# Substitutions in a minibinder against a response regulatory domain

The target is a response regulatory domain-containing protein from Alphaproteobacteria.

Target sequence: MNRRSPLADKRILVVEDEYFIARDLERMLRAADAIVVGPVATLEQGLTLAETQPIDAAVLDVNLAGERAFEIADRLSARDVPWTFLTGYDEWALPAAYRSASIVAKPFQADRIIRAIHALMPDKGRA

Starting binder sequence: SRKERVKRALKELLRKTSDLTDDEIDVVLDGMIANGYLYNKLLIIKVWFARNAGKATEEDERMQKKLVDELIAEYKKLMQ

Predicted starting complex, target first:
């Protein structure tokens, strides 16, 4: 019924190289009853999980050298898996292909990240 | 003030995790606070430990020290 957390049982990939941000993401997602895939800190680890694991949505740190996080996003998009970027202190220019992408600025609160991920999922009503 | 309370907490964080003297801490911390990027990273660490008192693992404590040392080193490179 409608009594569950919005991300309950959803598998959320986390690619983030900053230790305490990854710890916060893990805590926040688990408190929303999500299944955390990762967290992993590198492009290679992120690509491996994006290719091999069932994933409902992903949270990707652009700070993994920028362009390499884009490869993970492209791989997820090829599988019809939605994703959002995390950005550092400034939201600055993304390449044109990603300027309309979902973005969450660091630092963030739990409700902000949970709502951002929930909004990505087409089979869940938001209204 | 709340800003002064946060600054005192950040001084204590630097005392616990680095070899800096009190005079060095004052200089370094003021410089890091003036740099929004470094300040935000230091705040993330401080807030996490305030929120998770008693739940921190030995790995969390080691990472606290490592990351604070890296932020201090990053600041010192900016001074050059």
């Amino acid at each position: 019924m409608n009594r569950r957390s919005p991300l309950a049982d959803k598998r959320i990939l986390v690619v983030e190289d900053e230790y305490f941000i990854a710890r916060d993401l893990e805590r926040m997602l688990r408190a929303a009853d999500a299944i955390v895939v990762g967290p992993v800190a590198t492009l290679e680890q992120g690509l491996t999980l994006a290719e091999t694991q069932p994933i409902d949505a992903a949270v990707l740190d652009v700070n993994l050298a920028g362009e390499r996080a884009f490869e993970i996003a492209d791989r997820l998009s090829a599988r019809d898996v939605p994703w959002t970027f995390l950005t550092g202190y400034d939201e600055w220019a993304l390449p044109a292909a990603y300027r309309s992408a979902s973005i969450v600025a660091k630092p963030f609160q739990a409700d902000r990240i949970i709502r951002a991920i929930h909004a990505l999922m087409p089979d869940k009503g938001r209204a | 003030s709340r800003k002064e309370r946060v600054k005192r907490a950040l001084k204590e964080l630097l005392r616990k995790t680095s070899d800096l003297t009190d005079d060095e801490i004052d200089v370094v911390l003021d410089g890091m606070i003036a740099n929004g990027y470094l300040y935000n990273k230091l705040l993330i660490i401080k807030v996490w430990f305030a929120r998770n008192a008693g739940k921190a693992t030995e790995e969390d404590e080691r990472m606290q020290k490592k990351l604070v040392d890296e932020l201090i080193a990053e600041y010192k490179k900016l001074m050059q």

All structures and binding outcomes here are computed from predicted complexes, and none is measured.

## Y37R and K76L

The first variant combines Y37R in binder helix 3 with K76L in helix 4 and scores about level with the starting design, which remains the incumbent. Binder Y37 only grazes target Y89, and R37 finds no lasting partner. Position 76 makes no stable target contact as lysine or leucine, so there is probably little to lose at either site.

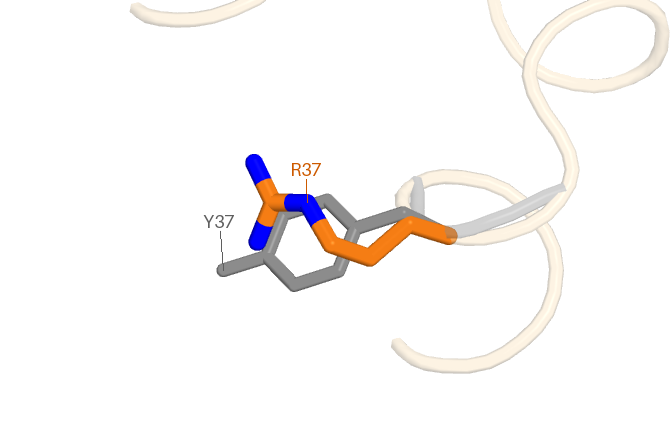
Y37R, with the old binder laid onto the new pose, the old side chain gray and the new one orange; target residues, blue in close-ups, are too distant to be drawn. Dashes in these pictures mark polar contacts in a single prediction; some don't hold up in repeat predictions, and the text doesn't count them.

## N52S and D60E

With N52S and D60E, predicted affinity is far lower. In the incumbent, N52 in helix 3 brushes target R27, while D60 in helix 4 hydrogen-bonds to target Y19 and forms a salt bridge with R23. The variant cannot be placed reliably on the target. Glutamate keeps the charge, but its extra methylene may misalign both polar interactions.

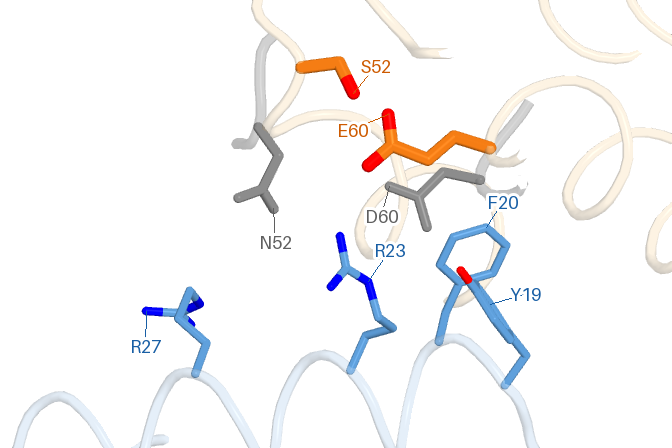
D60E and N52S, laid onto the incumbent's pose, with target Y19, F20, R23 and R27.

## Y37D and F49V

The helix 3 pair Y37D and F49V is inferior by the score. Its binding pose is uncertain, so only the old contacts offer clues: binder Y37 lightly touches target Y89, and binder F49 rests against target F20. Valine may be too short to replace that contact between aromatic rings, although the new charge at position 37 could also contribute.

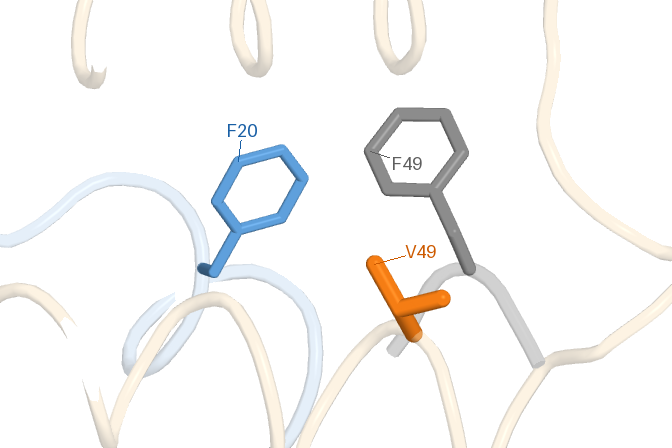
F49V beside target F20.

## F49L and R51K

Combining F49L and R51K, both in helix 3, gives a variant that scores far below the incumbent. The original residues pack against target F20 and form a salt bridge with target D24, respectively, and no dependable pose emerges after the change. Hydrophobicity and charge are conserved, which suggests that ring shape, arginine's reach or both matter.

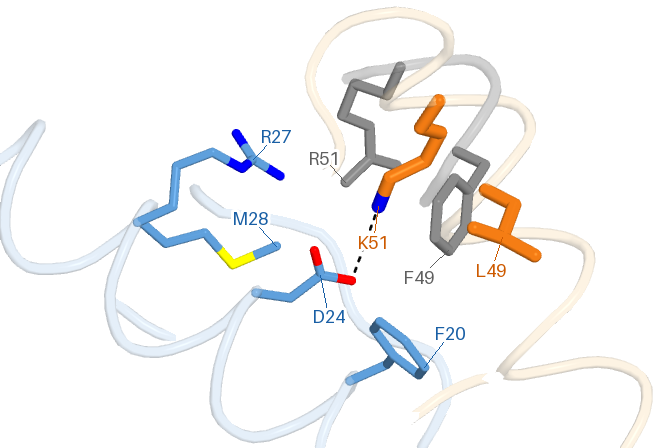
R51K and F49L with target F20, D24, R27 and M28.

## G36I and D60L

G36I with D60L is far inferior by the score, and its placement is unresolved. Binder G36 in helix 3 has no consistent target contact. Leucine at binder position 60 can reproduce neither the hydrogen bond to target Y19 nor the salt bridge with R23, a plausible source of the loss.

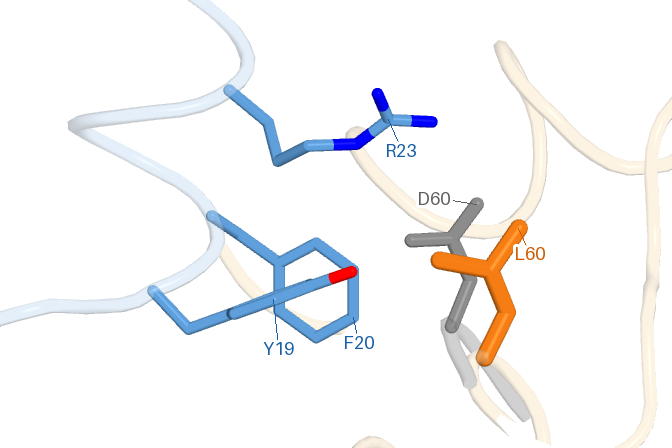
D60L, laid onto the incumbent's pose, with target Y19, F20 and R23.

## G36W and M63F

Predicted affinity is much lower for G36W with M63F. Binder M63 in helix 4 lies against target Y19 and F20, where a flexible methionine may fit more easily than a rigid ring. Tryptophan also adds considerable bulk at position 36. Without a trustworthy pose, either explanation remains tentative.

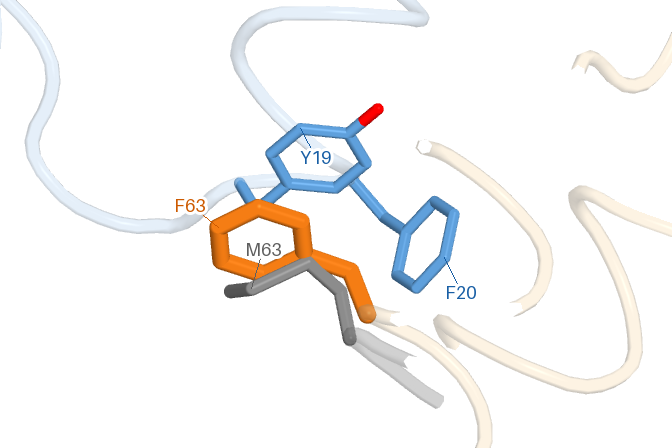
M63F beside target Y19 and F20.

## D60W and L67M

The helix 4 substitutions D60W and L67M score far below the incumbent and leave the binding mode in doubt. Tryptophan removes the carboxylate that engages target Y19 and R23, while methionine replaces a leucine packed against target F20. The lost polar interactions offer a likely explanation.

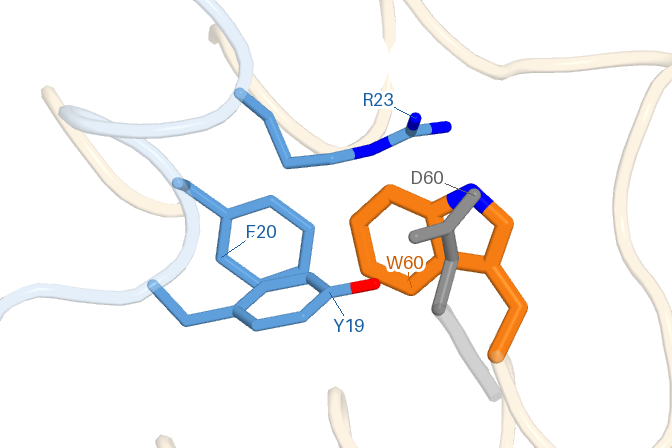
D60W, laid onto the incumbent's pose, with target Y19, F20 and R23.

## W48F and L67I

W48F in helix 3 with L67I in helix 4 is far superior by the score and becomes the incumbent. Binder F48 retains tryptophan's packing against target F20, R23 and D24 but gives up its hydrogen bond to D24. Binder I67, like leucine, contacts target F20.

Elsewhere, binder N40 gains a hydrogen bond to the backbone of target K106, and binder R51 gains packing against target D24 and M28. The smaller ring may let helix 3 settle more closely, although the two substitutions' contributions cannot be separated.

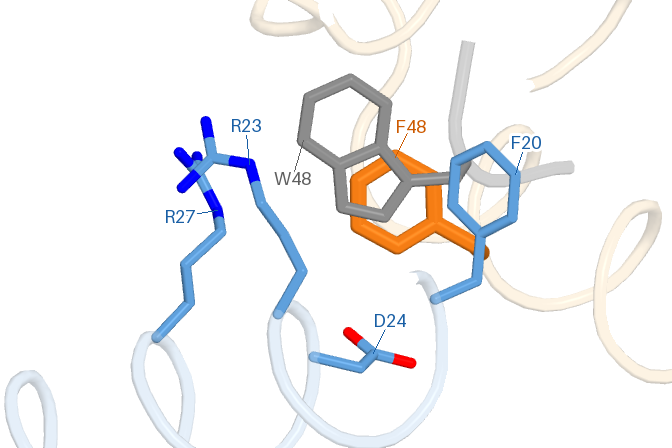
W48F with target F20, R23, D24 and R27.

## I44V and N52K

Against the new incumbent, I44V with N52K has much lower predicted affinity and no reliable pose. In the incumbent's helix 3, I44 packs against target I21 and P107, while N52 hydrogen-bonds to target D24 and R27. Valine may underfill the hydrophobic contact, and lysine would bring a positive charge near R27.

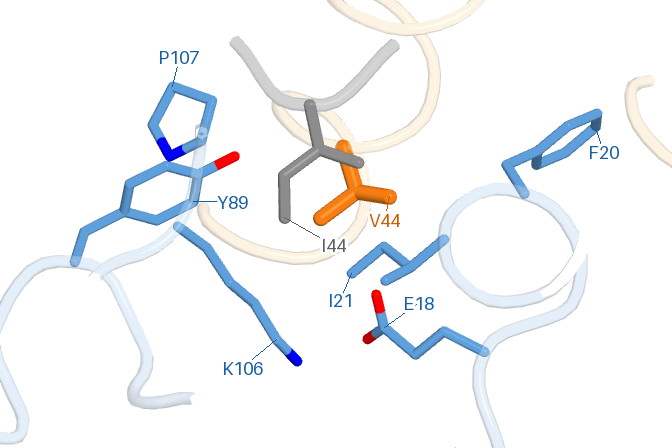
I44V with target E18, F20, I21, Y89, K106 and P107.

## E59F and Q64Y

The variant carrying E59F and Q64Y in helix 4 is far inferior by the score. Binder E59 and Q64 lie against target Y19 and F20, respectively. Aromatic partners might seem suitable for those rings, but the modelled complex becomes uncertain, perhaps because the added bulk does not fit.

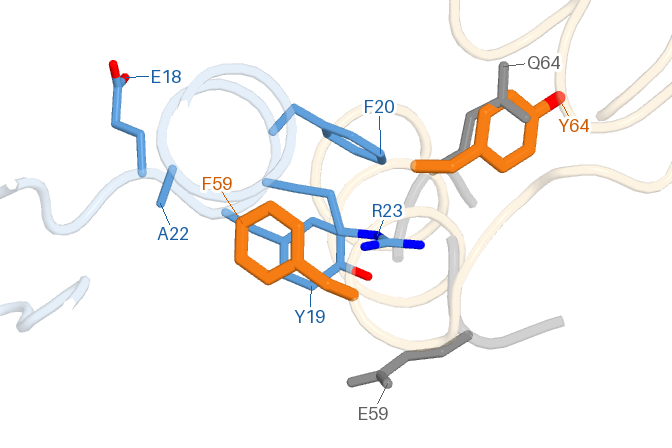
E59F and Q64Y, laid onto the incumbent's pose, with target E18, Y19, F20, A22 and R23.

## L43G and F49D

L43G with F49D scores far below the incumbent, and no convincing pose is found. Binder L43 only skims target P107, but glycine could destabilize helix 3. Aspartate at binder position 49 replaces a ring packed against target F20 with a charge that is probably costly to bury.

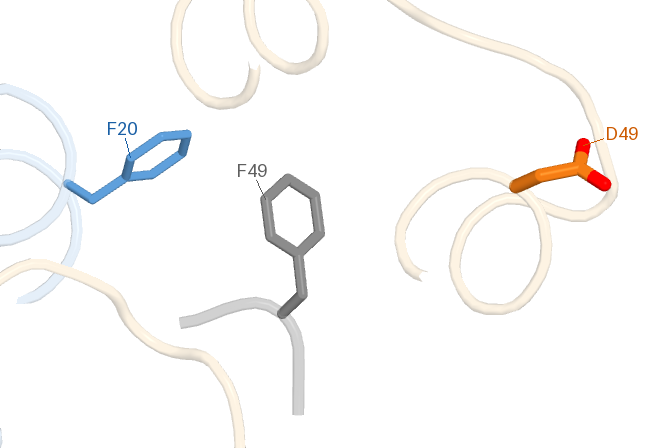
F49D, laid onto the incumbent's pose, beside target F20.

## K46Y and Q64R

Predicted affinity is higher with K46Y and Q64R, and both are carried forward into the incumbent. Binder position 46 in helix 3 has no persistent target contact before or after. In helix 4, R64 packs against target F20 as glutamine does. Arginine's longer chain may cover the ring better, but the contacts themselves do not explain the gain.

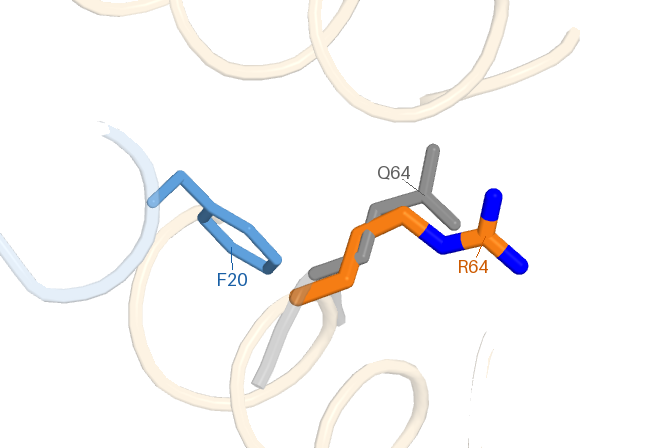
Q64R beside target F20.

## I44T and R64L

The pair I44T and R64L is far inferior by the score. Binder L64 still contacts target F20, while position 44 keeps target I21 but exchanges P107 for F20. Binder N40 and V47 lose their packing against target Y89 and P107, respectively, and binder N52 loses its hydrogen bond to target R27. These dispersed losses suggest that helix 3 shifts, possibly because threonine is smaller and more polar.

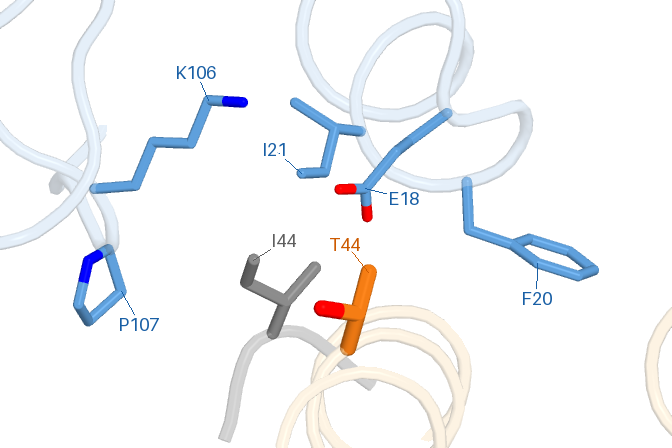
I44T with target E18, F20, I21, K106 and P107.

## E58D and M63Q

E58D and M63Q, both in helix 4, together score below the incumbent. Neither acidic residue at position 58 steadily engages the target, and binder Q63 preserves methionine's contacts with target Y19 and F20. The unchanged partners leave the decline unexplained, though a polar amide may suit these rings less well.

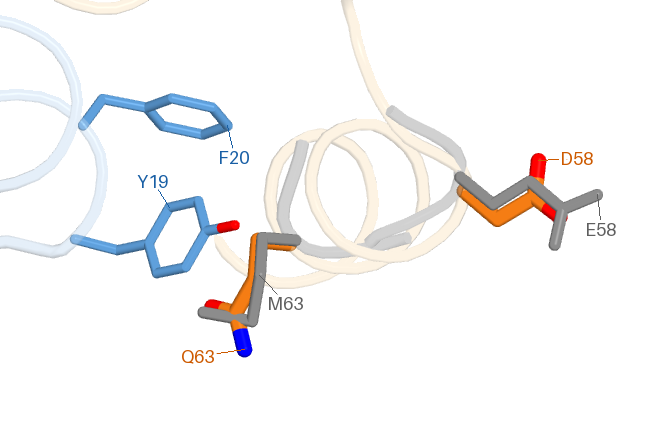
M63Q and E58D with target Y19 and F20.

## N40T and F48Y

With N40T and F48Y in helix 3, predicted affinity is lower. Binder N40 packs against target Y89 and hydrogen-bonds to the K106 backbone, whereas T40 only grazes that region. Binder Y48 keeps the ring's contacts and adds packing and a hydrogen bond to target R27, but binder N52 loses its own bond to R27. The hydroxyl may therefore just trade one bond for another.

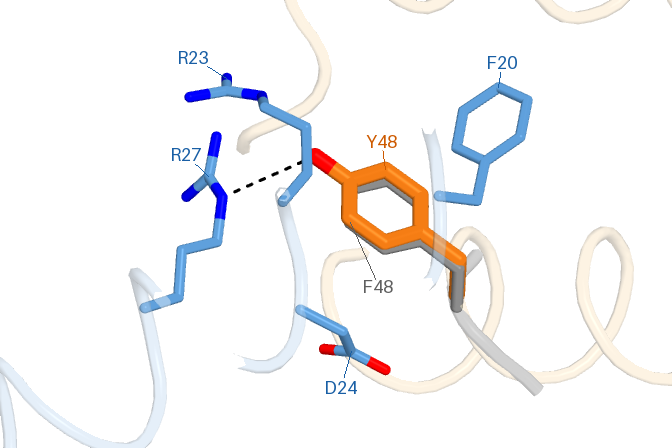
F48Y with target F20, R23, D24 and R27.

## R51S and N52Y

R51S with N52Y scores far below the incumbent. Binder R51 forms a salt bridge with target D24, packs against D24 and M28, and hydrogen-bonds to the F108 backbone; serine merely brushes target R27. Binder Y52 lies against R27 without asparagine's hydrogen bonds.

Further along helix 3, binder I44 and V47 lose target P107, I44 picks up target F20, and binder N40 loses its bond to target K106. The original polar pair probably helps hold the whole helix in register.

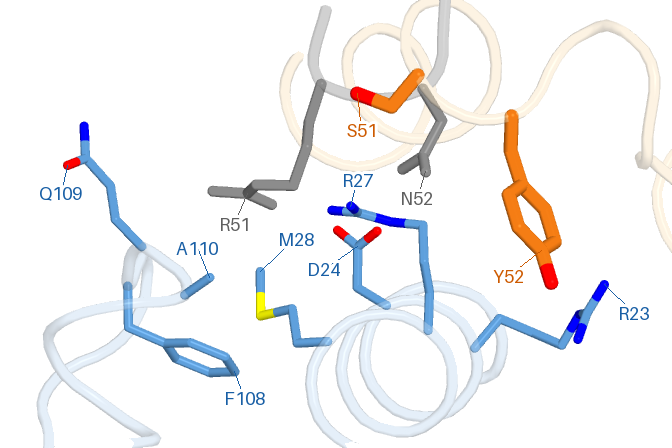
R51S and N52Y with target residues including D24, R27, M28 and F108.

## N40Q and E61M

The variant with N40Q and E61M is inferior by the score. Binder Q40 retains packing against target Y89 and the bond to the K106 backbone, and adds contact with G88 and a bond to the Y89 backbone. Binder position 61 in helix 4 has no regular target partner in either form. The contacts do not account for this result, and additional hydrogen bonds evidently need not raise predicted affinity.

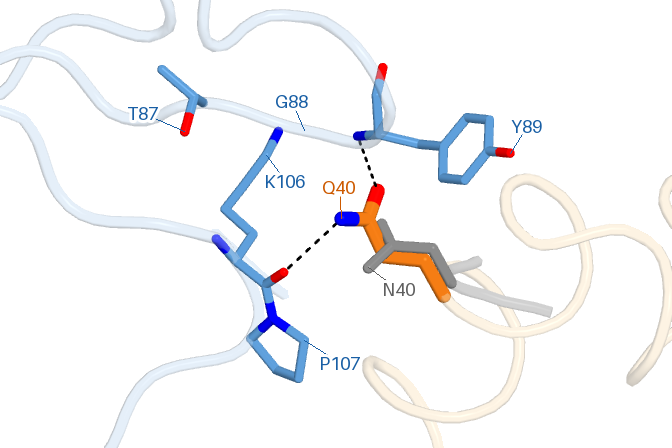
N40Q with target T87, G88, Y89, K106 and P107.

## F48Y and M63Q

When F48Y and M63Q are paired, predicted affinity is far lower. Binder Q63 stays against target Y19 and F20, but Y48 leaves target R23 and reaches I21 and P107. Binder K41 loses its salt bridge and packing with target E18, and binder N40 its bond to target K106. New contacts from binder Y37, I44 and N52 to target D90, K106 and F20, respectively, suggest a less favorable seating of helix 3.

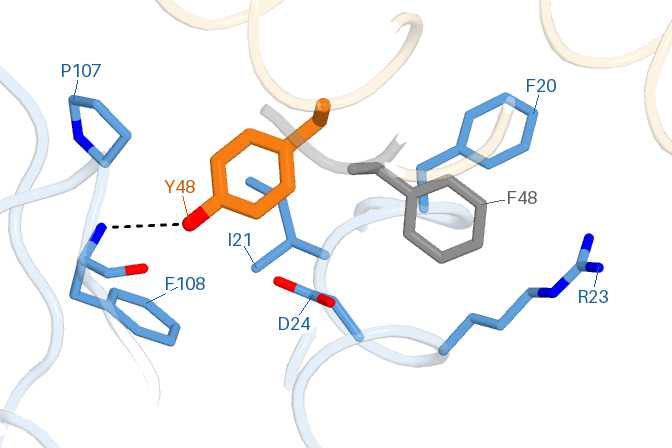
F48Y with target F20, I21, R23, D24, P107 and F108.

## Y37I and M63L

Y37I with M63L is far inferior by the score. In this incumbent, Y37 packs against target Y89, which isoleucine scarcely reaches. Binder L63 keeps methionine's partners, target Y19 and F20. Binder N40 loses its bond to target K106, while binder K41 and V47 lose packing against target E18 and P107. Either substitution could be unsettling helix 3.

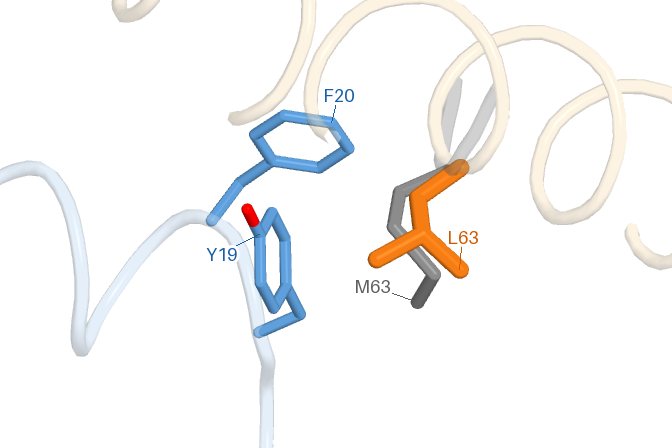
M63L beside target Y19 and F20.

## The design with K46Y, W48F, Q64R and L67I

The best design overall carries K46Y, W48F, Q64R and L67I. It scores far above the starting design, and its interface is predicted with confidence.

Final binder sequence: SRKERVKRALKELLRKTSDLTDDEIDVVLDGMIANGYLYNKLLIIYVFFARNAGKATEEDERMRKKIVDELIAEYKKLMQ

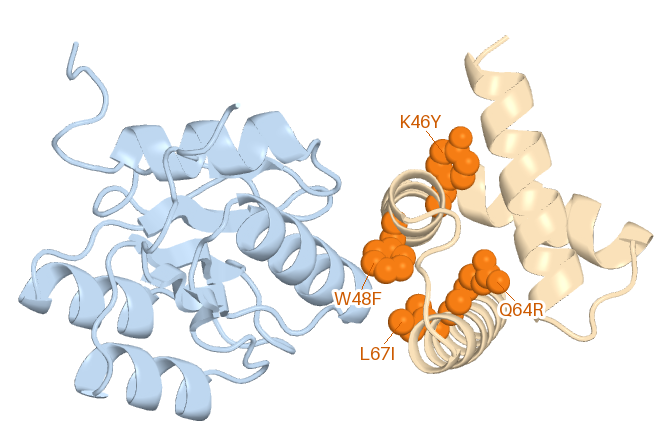
The final complex, with the target pale blue, the binder pale orange and side chains that differ from the start as orange spheres.

The predictions favor a binder that surrounds target F20 with nonpolar surface, supplied here by I45, F48 and F49 in helix 3 and by M63, I67 and the long R64 side chain in helix 4. Binder E59 and M63 cover target Y19. Aliphatic I44 and V47 meet target P107, with I44 also reaching I21, and the binder's aromatic Y37 rests against target Y89.

Around this core, the predictions favor polar side chains of particular length and charge. Binder K41, R51 and D60 pair with target E18, D24 and R23, respectively. Asparagine suits binder position 40, bonding to the target K106 backbone, and position 52, bonding to target D24 and R27. The binder's K55 backbone also bonds to R27.

Because every variant changes two residues, preferences at single positions remain inferences. The predictions argue against shrinking binder I44, F49 or R51, adding a hydroxyl to F48, or replacing N40, N52, D60 or M63, even with similar residues. They favor side chains that keep helix 3 seated against both the target's helix and its neighboring loops, over those that add a local contact at the expense of that fit.